# An antibody Fv against an ArsR-family regulator: substitutions across the interface

The binder covers a patch where strands meet nearby helical surface. The target is a transcriptional regulator of the ArsR family from Bacillales, possibly a single domain of it. Proteins of this family typically bind DNA and repress genes.

Target sequence: METSNTAQLELIVREQLRGCSPIFLALADPIRQDIIMMLTKHETLNVAQITERSPMSRSAISHHLKILRQAGLITSNKIGTEIYYELDIEDSVAQLQAFLATTEQILTLKTP

Starting binder, an antibody Fv with chains VH and VL: VH: EVQLVESGGGLVQPGGSLRLSCAASGFSITLRSIHWVRQAPGKGLEWVASIRPLGGSTYYADSVKGRFTISADTSKNTAYLQMNSLRAEDTAVYYCARRELPNVLAYWGQGTLVTVSS VL: DIQMTQSPSSLSASVGDRVTITCRASQSISYFLAWYQQKPGKAPKLLIYSANKLQSGVPSRFSGSRSGTDFTLTISSLQPEDFATYYCQQNYDYPLTFGQGTKVEIK

Folding the sequences together gives this model.
Amino acid sequence: METSNTAQLELIVREQLRGCSPIFLALADPIRQDIIMMLTKHETLNVAQITERSPMSRSAISHHLKILRQAGLITSNKIGTEIYYELDIEDSVAQLQAFLATTEQILTLKTP
Amino acid sequence: EVQLVESGGGLVQPGGSLRLSCAASGFSITLRSIHWVRQAPGKGLEWVASIRPLGGSTYYADSVKGRFTISADTSKNTAYLQMNSLRAEDTAVYYCARRELPNVLAYWGQGTLVTVSS
Amino acid sequence: DIQMTQSPSSLSASVGDRVTITCRASQSISYFLAWYQQKPGKAPKLLIYSANKLQSGVPSRFSGSRSGTDFTLTISSLQPEDFATYYCQQNYDYPLTFGQGTKVEIK
């Protein structure tokens, strides 16, 4: 049984927001935003293919891919001798949705 | 459990239209590519179309471009194949399938038969 | 478009035989190749992905290999349940394309 107490919801939303922090930090960078959009369009790409579509060096792209993967926004799979990347955002979307849902509950309780 | 259920097949005259549905359960189609693959009686498999609802990307085989439209209604967790200007050669069992990493069709529905005949 | 040329179109074999089916891609597709098994009246079943990786739940007598643009499905010791039609499919680029199929029949 969950309490309807606004203070309880505010504690929950604080923890939810902190859980979303890696997602926000990973998506704040324009280069990483561009990588996400590439993977939305092309479904799967390796480092060379992403680098080819970017003004950044291969090593810079690899660094950005690591940040995105550690944030849970992309996954990698070895195919033959190369590593390919794809969007893997279901858990991240669920975390963001839960945070927004709790925020909306708090707003509903605070408005007439 | 992942399930895909096709519906909407039937008999239609040449030049007619039909809309197939692919109802998904056990996952959200928003984040997955859904594909249509068809098989004419006694023939092999032919990829027809795909959609990735996130980003809105759609792809079509040359044999159906301009006549077929793939779409998705994420609120109903259902993909659709609108088939217009149907021809006898479109007669087939139509399967929907879900893409898995790395871009393979691992989950398939049971298929729905479309017959285009006078 | 990438054409997949599958051979043979059919073969007859006995239980216990080693069976080899080949697919040739019209251009490089790296390891983006899958093998499917289909029995009459049923949807295709994924056997091999990424050219040589066995799908979960598929018996180890099935294997896949690649040499350049030539891909091979091998069944090391044919079983009664393996009589079916087999398809290769490239998943490298759109349009996705299948081989024409290989029907494996009991001798």
């Amino acid at each position: 049984m969950e309490t309807s107490n606004t203070a309880q919801l505010e504690l929950i939303v604080r923890e939810q927001l902190r859980g979303c922090s890696p997602i926000f930090l990973a998506l704040a960078d324009p280069i990483r935003q561009d990588i996400i959009m590439m993977l939305t369009k092309h479904e799967t790409l390796n480092v060379a293919q992403i680098t080819e579509r970017s003004p950044m060096s291969r090593s810079a792209i690899s660094h950005h891919l690591k940040i995105l993967r550690q944030a849970g926004l992309i996954t990698s799979n070895k195919i033959g001798t190369e590593i390919y990347y794809e969007l893997d955002i279901e858990d991240s979307v669920a975390q963001l949705q839960a945070f927004l849902a709790t925020t909306e509950q708090i707003l509903t309780l605070k408005t007439p | 459990e992942v399930q895909l259920v096709e519906s909407g097949g039937g008999l239609v005259q040449p030049g007619g239209s039909l809309r197939l549905s692919c109802a998904a359960s056990g996952f959200s189609i928003t984040l997955r590519s859904i594909h249509w693959v068809r098989q004419a009686p006694g023939k092999g498999l032919e990829w027809v179309a795909s959609i990735r609802p996130l980003g809105g990307s759609t792809y079509y085989a040359d044999s159906v471009k301009g006549r077929f439209t793939i779409s998705a209604d994420t609120s109903k967790n259902t993909a659709y194949l609108q088939m217009n200007s149907l021809r006898a050669e479109d007669t087939a069992v139509y399967y929907c399938a879900r893409r898995e990493l790395p871009n393979v069709l691992a989950y398939w529905g049971q298929g729905t038969l479309v017959t285009v005949s006078s | 478009d990438i054409q997949m040329t599958q051979s043979p179109s059919s073969l007859s074999a006995s239980v216990g035989d080693r069976v080899t089916i080949t697919c040739r891609a019209s251009q490089s597709i790296s390891y983006f190749l899958a093998w499917y098994q289909q029995k009459p009246g049923k949807a295709p079943k994924l056997l091999i992905y990424s050219a040589n990786k066995l799908q979960s739940g598929v018996p180890s007598r099935f294997s896949g290999s690649r040499s350049g643009t030539d891909f091979t499905l091998t069944i090391s010791s044919l079983q009664p349940e393996d009589f079916a039609t087999y398809y290769c499919q490239q998943n490298y680029d759109y349009p996705l394309t299948f081989g024409q199929g290989t029907k494996v029949e009991i001798k």

Residues were numbered sequentially along each chain as shown, not by an antibody scheme. Both the structures and the binding outcomes below were computed; none of them was measured.

The patch mixed two kinds of chemistry. Target Glu43, Glu86 and Glu90 supplied negative charge, while target Ile79, Tyr84 and Ile89 offered greasy or aromatic surface. In the starting model, VH Arg32 formed a salt bridge with target Glu90, and VH Arg99 formed one with target Glu86. VH Leu31 lay against target Ile89 and Glu90, and VL Phe32 against target Ile79 and Tyr84. VH Tyr59 and VL Lys53 hydrogen-bonded to the target backbone at Lys41 and Lys78. Each trial below altered the incumbent, the best design so far.

Trial 1. The substitutions were VL Tyr31→Arg and VL Phe32→Leu, both in CDR-L1. Tyr31 had rested on target Gly80, and Phe32 on target Ile79 and Tyr84. Flagging this pair: predicted binding probably looser than the incumbent's, so the incumbent was kept. The variant's placement was too uncertain for new contacts to be read. One plausible reason is that two aromatic rings were lost beside a largely nonpolar area, though the two changes cannot be separated.

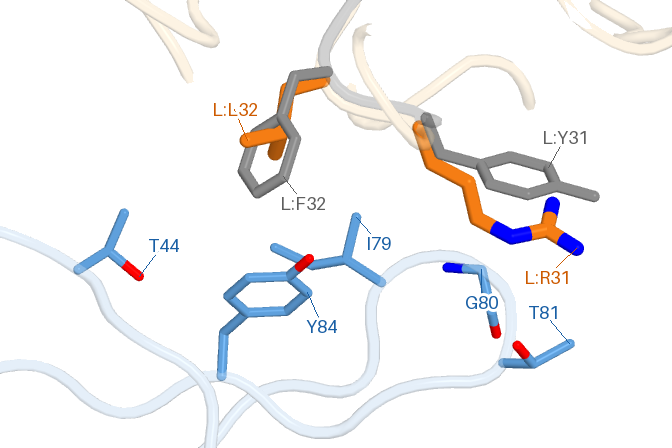
VL Tyr31→Arg and Phe32→Leu near target Thr44, Ile79, Gly80, Thr81 and Tyr84, with the old side chains in gray, the new in orange and the target's residues in blue. Only one of the repeated predictions is pictured each time, with dashes for its possible hydrogen bonds; the discussion ignores those that don't recur across predictions.

Trial 2. The substitutions were VH Pro102→Leu and VH Asn103→Gly, in CDR-H3. Pro102 had sat against target Ile79, and Asn103 had only grazed target Glu43 and Glu86. Entry type: variant. Change: VH Pro102→Leu with Asn103→Gly. Verdict: predicted stabilizing for binding. Both were carried forward. Leu102 now covered target Asn77 and Ile79, and its backbone hydrogen-bonded to target Glu86. VH Arg99 also gained a hydrogen bond to target Thr44, and VL Tyr31 reached target Ile79. The larger nonpolar contact of Leu102 may have helped, but the share of each substitution is unknown.

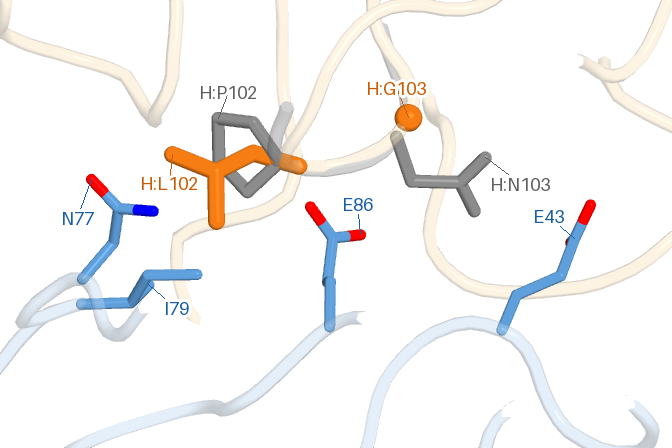
VH Pro102→Leu and Asn103→Gly near target Glu43, Asn77, Ile79 and Glu86.

Trial 3. The substitution was VH Arg32→Glu, in CDR-H1. Arg32 had formed a salt bridge with target Glu90. The binder with Glu32 was predicted to bind the target far less avidly than the incumbent, which stayed in place. No trustworthy arrangement of the new side chain emerged. The likely reason is charge: the swap put a negative group where a positive one had faced a glutamate.

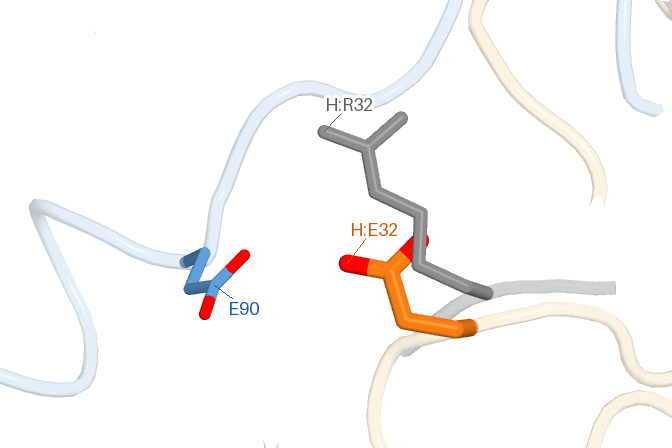
VH Arg32→Glu near target Glu90.

Trial 4. The substitutions were VH Gly103→Ala and VL Phe32→Leu. Gly103 had made only marginal contact with target Glu86, while Phe32 lay on target Ile79 and Tyr84. Flagging this pair: predicted binding probably much looser than the incumbent's, so the incumbent was retained. The interface could not be modelled with confidence, so its contacts explain little. Loss of the Phe32 ring is a possible contributor, but the added methyl group at position 103 could equally matter.

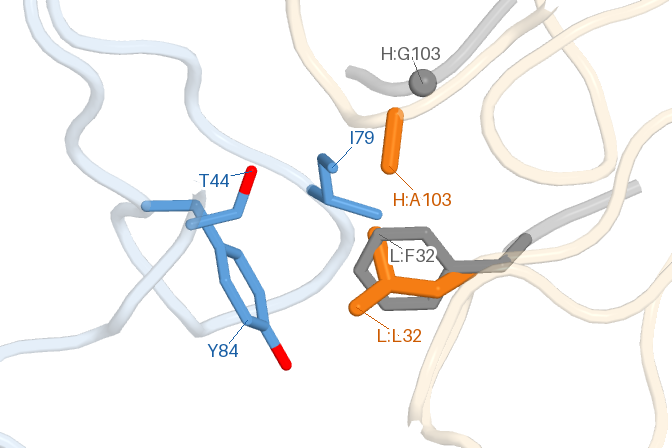
VH Gly103→Ala and VL Phe32→Leu near target Thr44, Ile79 and Tyr84.

Trial 5. The substitutions were VH Arg52→Pro, in CDR-H2, and VL Ser30→Tyr, in CDR-L1. Arg52 had made a salt bridge with target Glu43, touched target Thr40, and hydrogen-bonded to the target backbone at Leu39 and Thr40. Ser30 had no steady contact. Entry type: variant. Change: VH Arg52→Pro with VL Ser30→Tyr. Verdict: predicted stabilizing for binding. Both were carried forward. Pro52 merely skirted target Thr40 and Glu43. Tyr30, however, covered target Ile79, Gly80, Glu82 and Tyr84, and hydrogen-bonded to the target backbone at Ile79 and Thr81. Elsewhere, VH Leu54 reached target Ile89, and VH Tyr59 hydrogen-bonded to the target backbone at Lys41. The new aromatic contact may have outweighed the lost salt bridge, but neither change was tested alone.

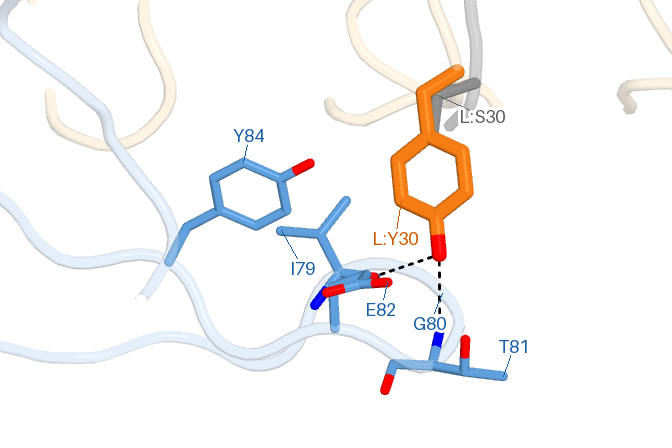
VL Ser30→Tyr near target Ile79, Gly80, Thr81, Glu82 and Tyr84.

Trial 6. The substitution was VH Ser28→Leu, in CDR-H1. Ser28 had been at the edge of the interface, just within reach of target Glu90. The binder with Leu28 was predicted to bind the target more avidly than the incumbent, and the substitution was carried forward. Leu28 made light contact with target Val93 and Gln97 instead. Added nonpolar surface near Val93 is a reasonable explanation, though such slight contact supports it only weakly.

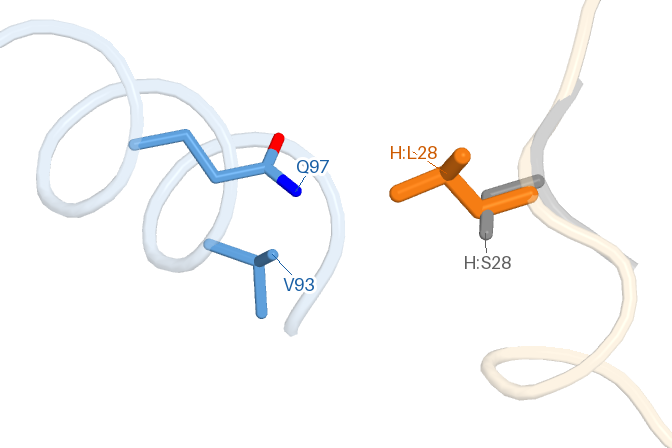
VH Ser28→Leu near target Val93 and Gln97.

Trial 7. The substitution was VH Arg99→Tyr, in CDR-H3. Arg99 had formed salt bridges with both target Glu43 and target Glu86, along with a hydrogen bond to target Thr44. Flagging this one: predicted binding probably much looser than the incumbent's, so the incumbent stood. The model gave no dependable position for Tyr99. Tyrosine is neutral, so the loss of a positive charge that had paired with two glutamates is the likely cause.

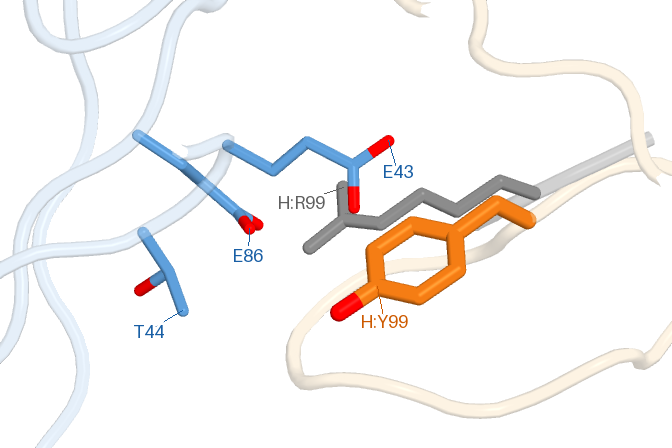
VH Arg99→Tyr near target Glu43, Thr44 and Glu86.

Trial 8. The substitutions were VH Leu101→Ala and VH Leu102→Pro. Leu101 had covered target Thr75 and Glu86. Leu102 had covered target Asn77 and Ile79, with a backbone hydrogen bond to target Glu86. Entry type: variant. Change: VH Leu101→Ala with Leu102→Pro. Verdict: predicted destabilizing for binding. The incumbent was kept. Ala101 retained only target Glu86, and Pro102 only target Ile79. VL Tyr31 lost its contact with target Ile79, while VL Phe32 gained one there. Reduced side-chain contact probably contributed, without showing which position mattered more.

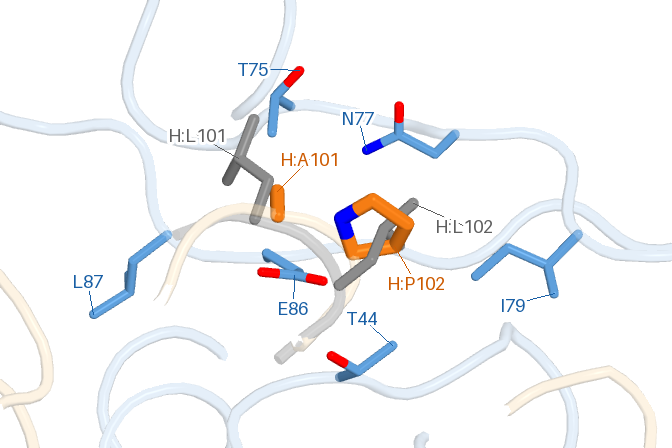
VH Leu101→Ala and Leu102→Pro near target Thr44, Thr75, Asn77, Ile79, Glu86 and Leu87.

Trial 9. The substitutions were VL Tyr30→Arg and VL Ser50→Gly. Tyr30 had made the broad contact and hydrogen bonds to the target backbone described in trial 5, and Ser50 had brushed target Ile79. The binder with these two substitutions was predicted to bind the target less avidly than the incumbent, which remained. Arg30 formed a salt bridge with target Glu82 and a hydrogen bond to target Tyr84, but the wider contact disappeared. VH Tyr59 also lost its hydrogen bond to the target backbone at Lys41. The new charge pairing apparently did not make up for the lost aromatic surface, although Gly50 may have played a part.

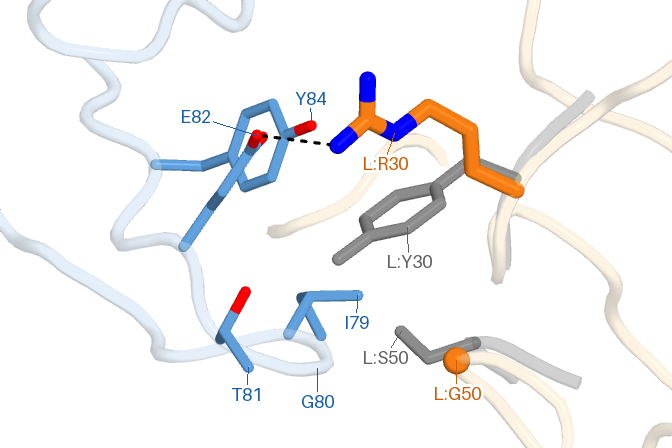
VL Tyr30→Arg and Ser50→Gly near target Ile79, Gly80, Thr81, Glu82 and Tyr84.

Trial 10. The substitutions were VL Tyr31→Ser and VL Ser50→Asp. Tyr31 had covered target Ile79 and Gly80, and Ser50 had touched target Ile79 lightly. Flagging this pair: predicted binding probably much looser than the incumbent's, so the incumbent was retained. The variant's interface was left unresolved. Serine is far smaller than tyrosine, and aspartate brings charge toward a nonpolar isoleucine; either could be responsible.

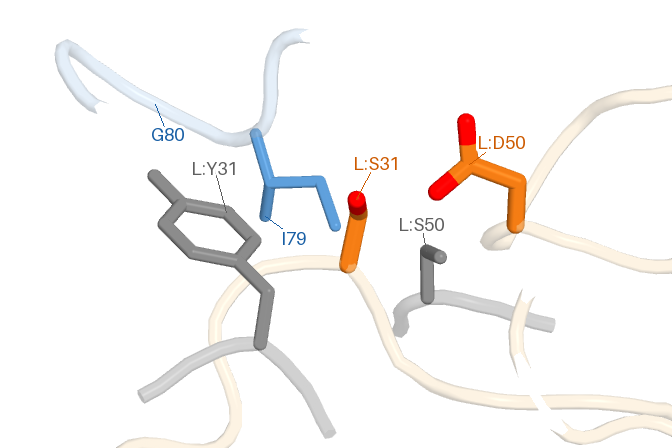
VL Tyr31→Ser and Ser50→Asp near target Ile79 and Gly80.

Trial 11. The substitutions were VH Arg32→Lys and VL Tyr30→Leu. Arg32 had paired with target Glu90, and Tyr30 had its broad contact around target Ile79 and Tyr84. Entry type: variant. Change: VH Arg32→Lys with VL Tyr30→Leu. Verdict: predicted destabilizing for binding. The incumbent stayed. Lys32 preserved the salt bridge with target Glu90, whereas Leu30 made only faint contact with target Tyr84. VL Phe32 gained contact with target Ile79. The contacts point toward the loss of Tyr30, but do not prove it.

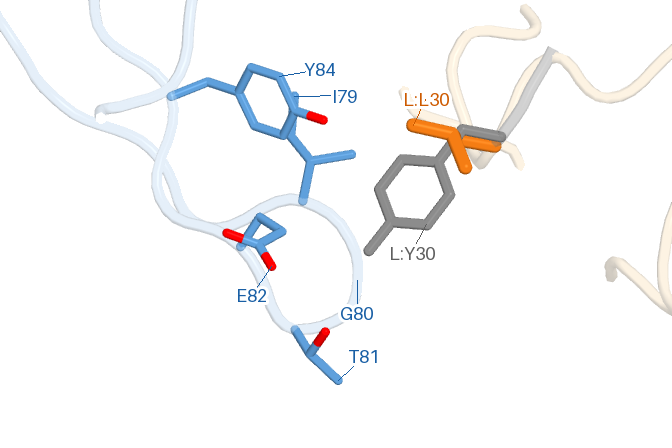
VL Tyr30→Leu near target Ile79, Gly80, Thr81, Glu82 and Tyr84.

Trial 12. The substitutions were VH Phe27→Leu and VH Arg99→His. Phe27 had made marginal contact with target Glu90, while Arg99 had bridged target Glu43 and Glu86. The binder with these two substitutions was predicted to bind the target far less avidly than the incumbent, which was kept. Leu27 changed little in contact, but His99 only skimmed target Glu86. VH Arg32 gained a salt bridge with target Asp88 and lost some contact with target Glu90. The missing Arg99 salt bridges are the likelier explanation.

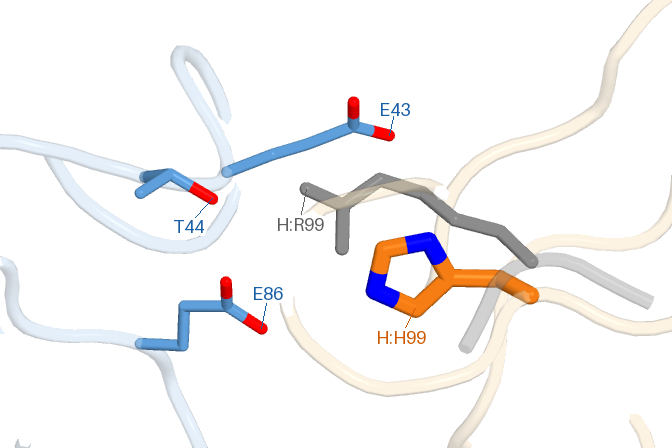
VH Arg99→His near target Glu43, Thr44 and Glu86.

Trial 13. The substitutions were VH Gly55→Ser, in CDR-H2, and VH Ala106→Lys, in CDR-H3. Neither original residue had a steady target contact. Flagging this pair: predicted binding probably tighter than the incumbent's, and both were carried forward. Ser55 and Lys106 did not touch the target steadily either. Other contacts did appear: VH Pro52 and VL Tyr94 against target Glu43, and VH Pro53 against target Leu87. How the substitutions led to these is not evident from the contacts.

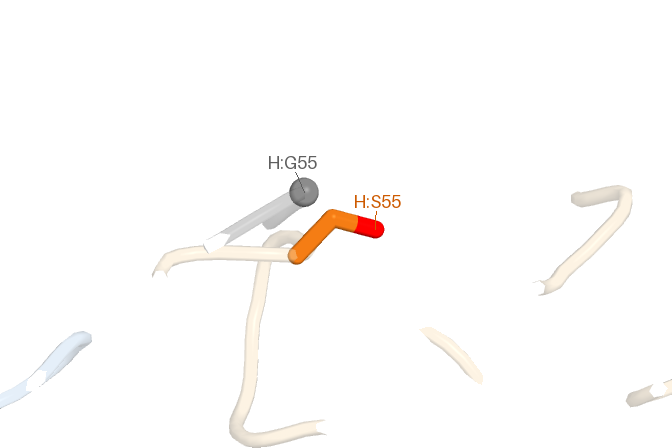
VH Gly55→Ser, with no target residue close enough to be drawn.

Trial 14. The substitutions were VH Gly56→Glu and VL Tyr94→Arg. Gly56 had made slight contact with target Thr40 and Lys41. Tyr94 had covered and hydrogen-bonded to target Glu43. Entry type: variant. Change: VH Gly56→Glu with VL Tyr94→Arg. Verdict: predicted destabilizing for binding. The incumbent remained. Arg94 gained a salt bridge with target Glu43 and a hydrogen bond to the target backbone at Lys41, but Glu56 had no steady contact. VH Pro52, Pro53 and Ser57 lost theirs with target Glu43, Leu87 and Lys41. Those CDR-H2 losses may have outweighed the new salt bridge.

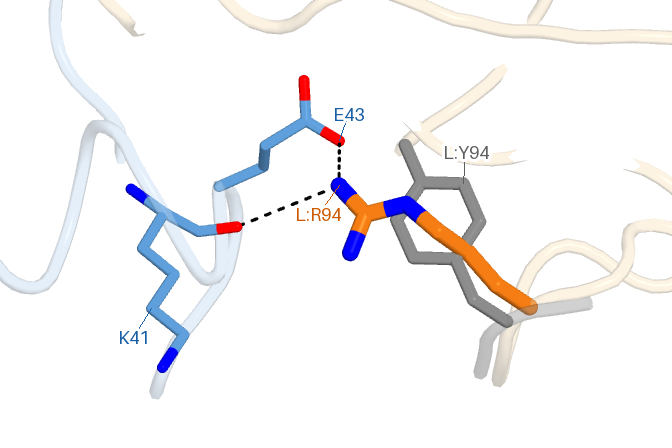
VL Tyr94→Arg near target Lys41 and Glu43.

Trial 15. The substitutions were VH Gly56→Asp and VH Leu102→Pro. Gly56 had skirted target Thr40 and Lys41, and Leu102 had covered target Asn77 and Ile79. The binder with these two substitutions was predicted to bind the target far less avidly than the incumbent, which was retained. Asp56 made no steady contact. Pro102 kept target Asn77 but lost target Ile79 and the backbone hydrogen bond to target Glu86. VH Ser57, VL Tyr30 and VL Tyr31 also lost contacts. Reduced nonpolar contact at position 102 probably contributed, but Asp56 remains a confounder.

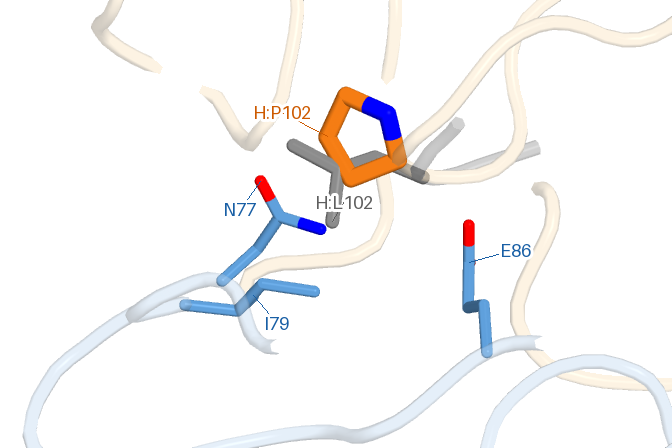
VH Leu102→Pro near target Asn77, Ile79 and Glu86.

Trial 16. The substitutions were VH Arg99→Lys and VL Ser50→Gly. Arg99 had held target Glu43, Glu86 and Thr44, and Ser50 had grazed target Ile79. Flagging this pair: predicted binding probably much looser than the incumbent's, so the incumbent stood. Lys99 kept its salt bridge with target Glu43 but lost the one with target Glu86 and the hydrogen bond to target Thr44. VH Pro53, VH Ser57 and VL Tyr94 lost contacts as well. Positive charge alone apparently did not replace arginine's several interactions, though Gly50 was also present.

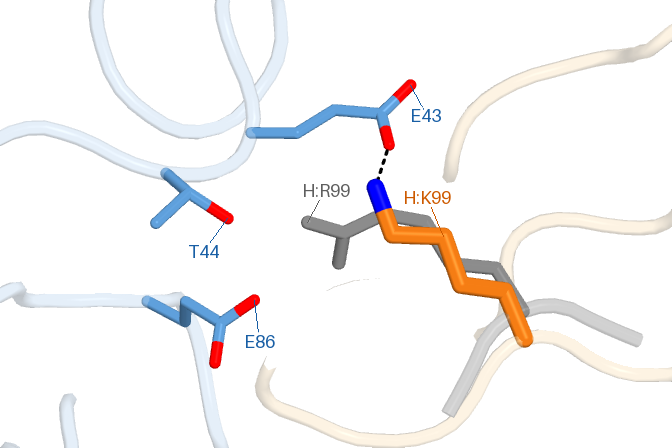
VH Arg99→Lys near target Glu43, Thr44 and Glu86.

Trial 17. The substitutions were VH Pro52→Tyr and VH Leu101→Pro. Pro52 had rested on target Glu43, and Leu101 on target Thr75 and Glu86. Entry type: variant. Change: VH Pro52→Tyr with Leu101→Pro. Verdict: predicted strongly destabilizing for binding. The incumbent was kept. Tyr52 covered target Thr40 and Glu43, but Pro101 made only glancing contact with target Asn77 and Glu86. VH Pro53, Leu54 and Ser57 lost contacts with target Leu87, Ile89 and Lys41. The bulkier Tyr52 may have disturbed its CDR-H2 neighbors, while Pro101 lost contact of its own.

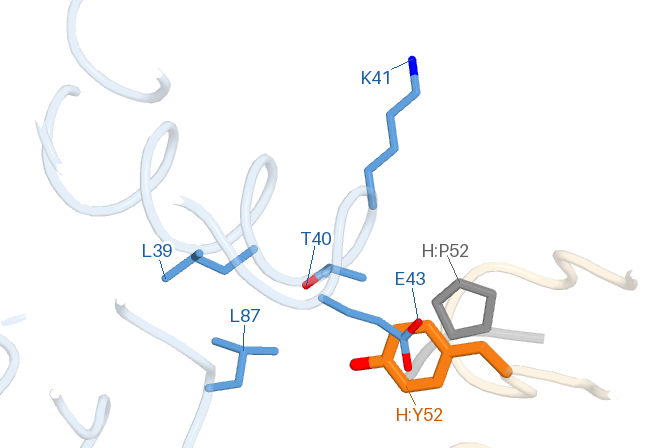
VH Pro52→Tyr near target Leu39, Thr40, Lys41, Glu43 and Leu87.

The best design overall was therefore the incumbent from trial 13, predicted to bind far better than the starting Fv. It carried VH Ser28→Leu, Arg52→Pro, Gly55→Ser, Pro102→Leu, Asn103→Gly and Ala106→Lys, with VL Ser30→Tyr.

Final binder, VH and VL: VH: EVQLVESGGGLVQPGGSLRLSCAASGFLITLRSIHWVRQAPGKGLEWVASIPPLSGSTYYADSVKGRFTISADTSKNTAYLQMNSLRAEDTAVYYCARRELLGVLKYWGQGTLVTVSS VL: DIQMTQSPSSLSASVGDRVTITCRASQSIYYFLAWYQQKPGKAPKLLIYSANKLQSGVPSRFSGSRSGTDFTLTISSLQPEDFATYYCQQNYDYPLTFGQGTKVEIK

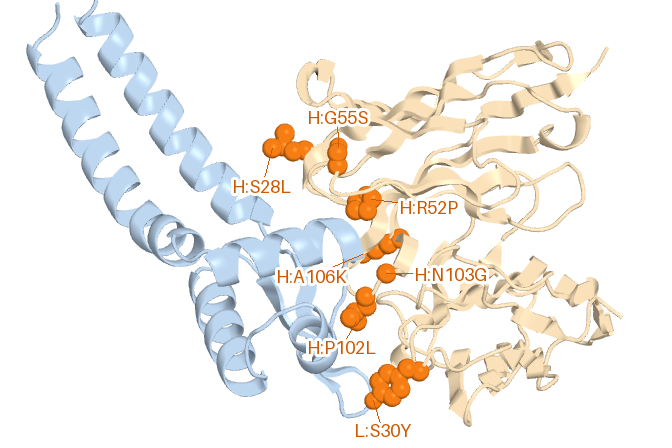
The whole final complex, with the target in pale blue, the binder in pale orange and the side chains that differ from the start as orange spheres.

What this target wants from a binder, as far as the predictions go, is positive charge at two places, together with nonpolar and aromatic surface. VH Arg99 was the clearest anchor: it served target Glu43, Glu86 and Thr44, and tyrosine alone, or histidine or lysine alongside another substitution, was predicted to be much worse. VH position 32 favored a positive side chain facing target Glu90. Glutamate there was strongly disfavored, while lysine kept the salt bridge in a losing pair that also removed VL Tyr30.

Around target Ile79 and Tyr84, the predictions favored aromatic residues at VL positions 30, 31 and 32. Every replacement of these rings fell in a losing design, but always beside another substitution. In CDR-H3, leucine at VH positions 101 and 102 was favored over the alanine and proline tried, again only in combinations. Leucine at VH position 28 was favored on its own.

In CDR-H2, the predictions favored keeping VH Pro52 and Gly56, with the same caution about paired changes. A new salt bridge was not enough by itself: VL Arg30 and VL Arg94 each formed one in designs predicted to be worse. The benefit of VH Ser55 and Lys106 remains unexplained by contacts. The approach the predictions favor is to preserve the arginines facing the glutamates, keep the aromatic cover over target Ile79 and Tyr84, and test paired substitutions separately before crediting either.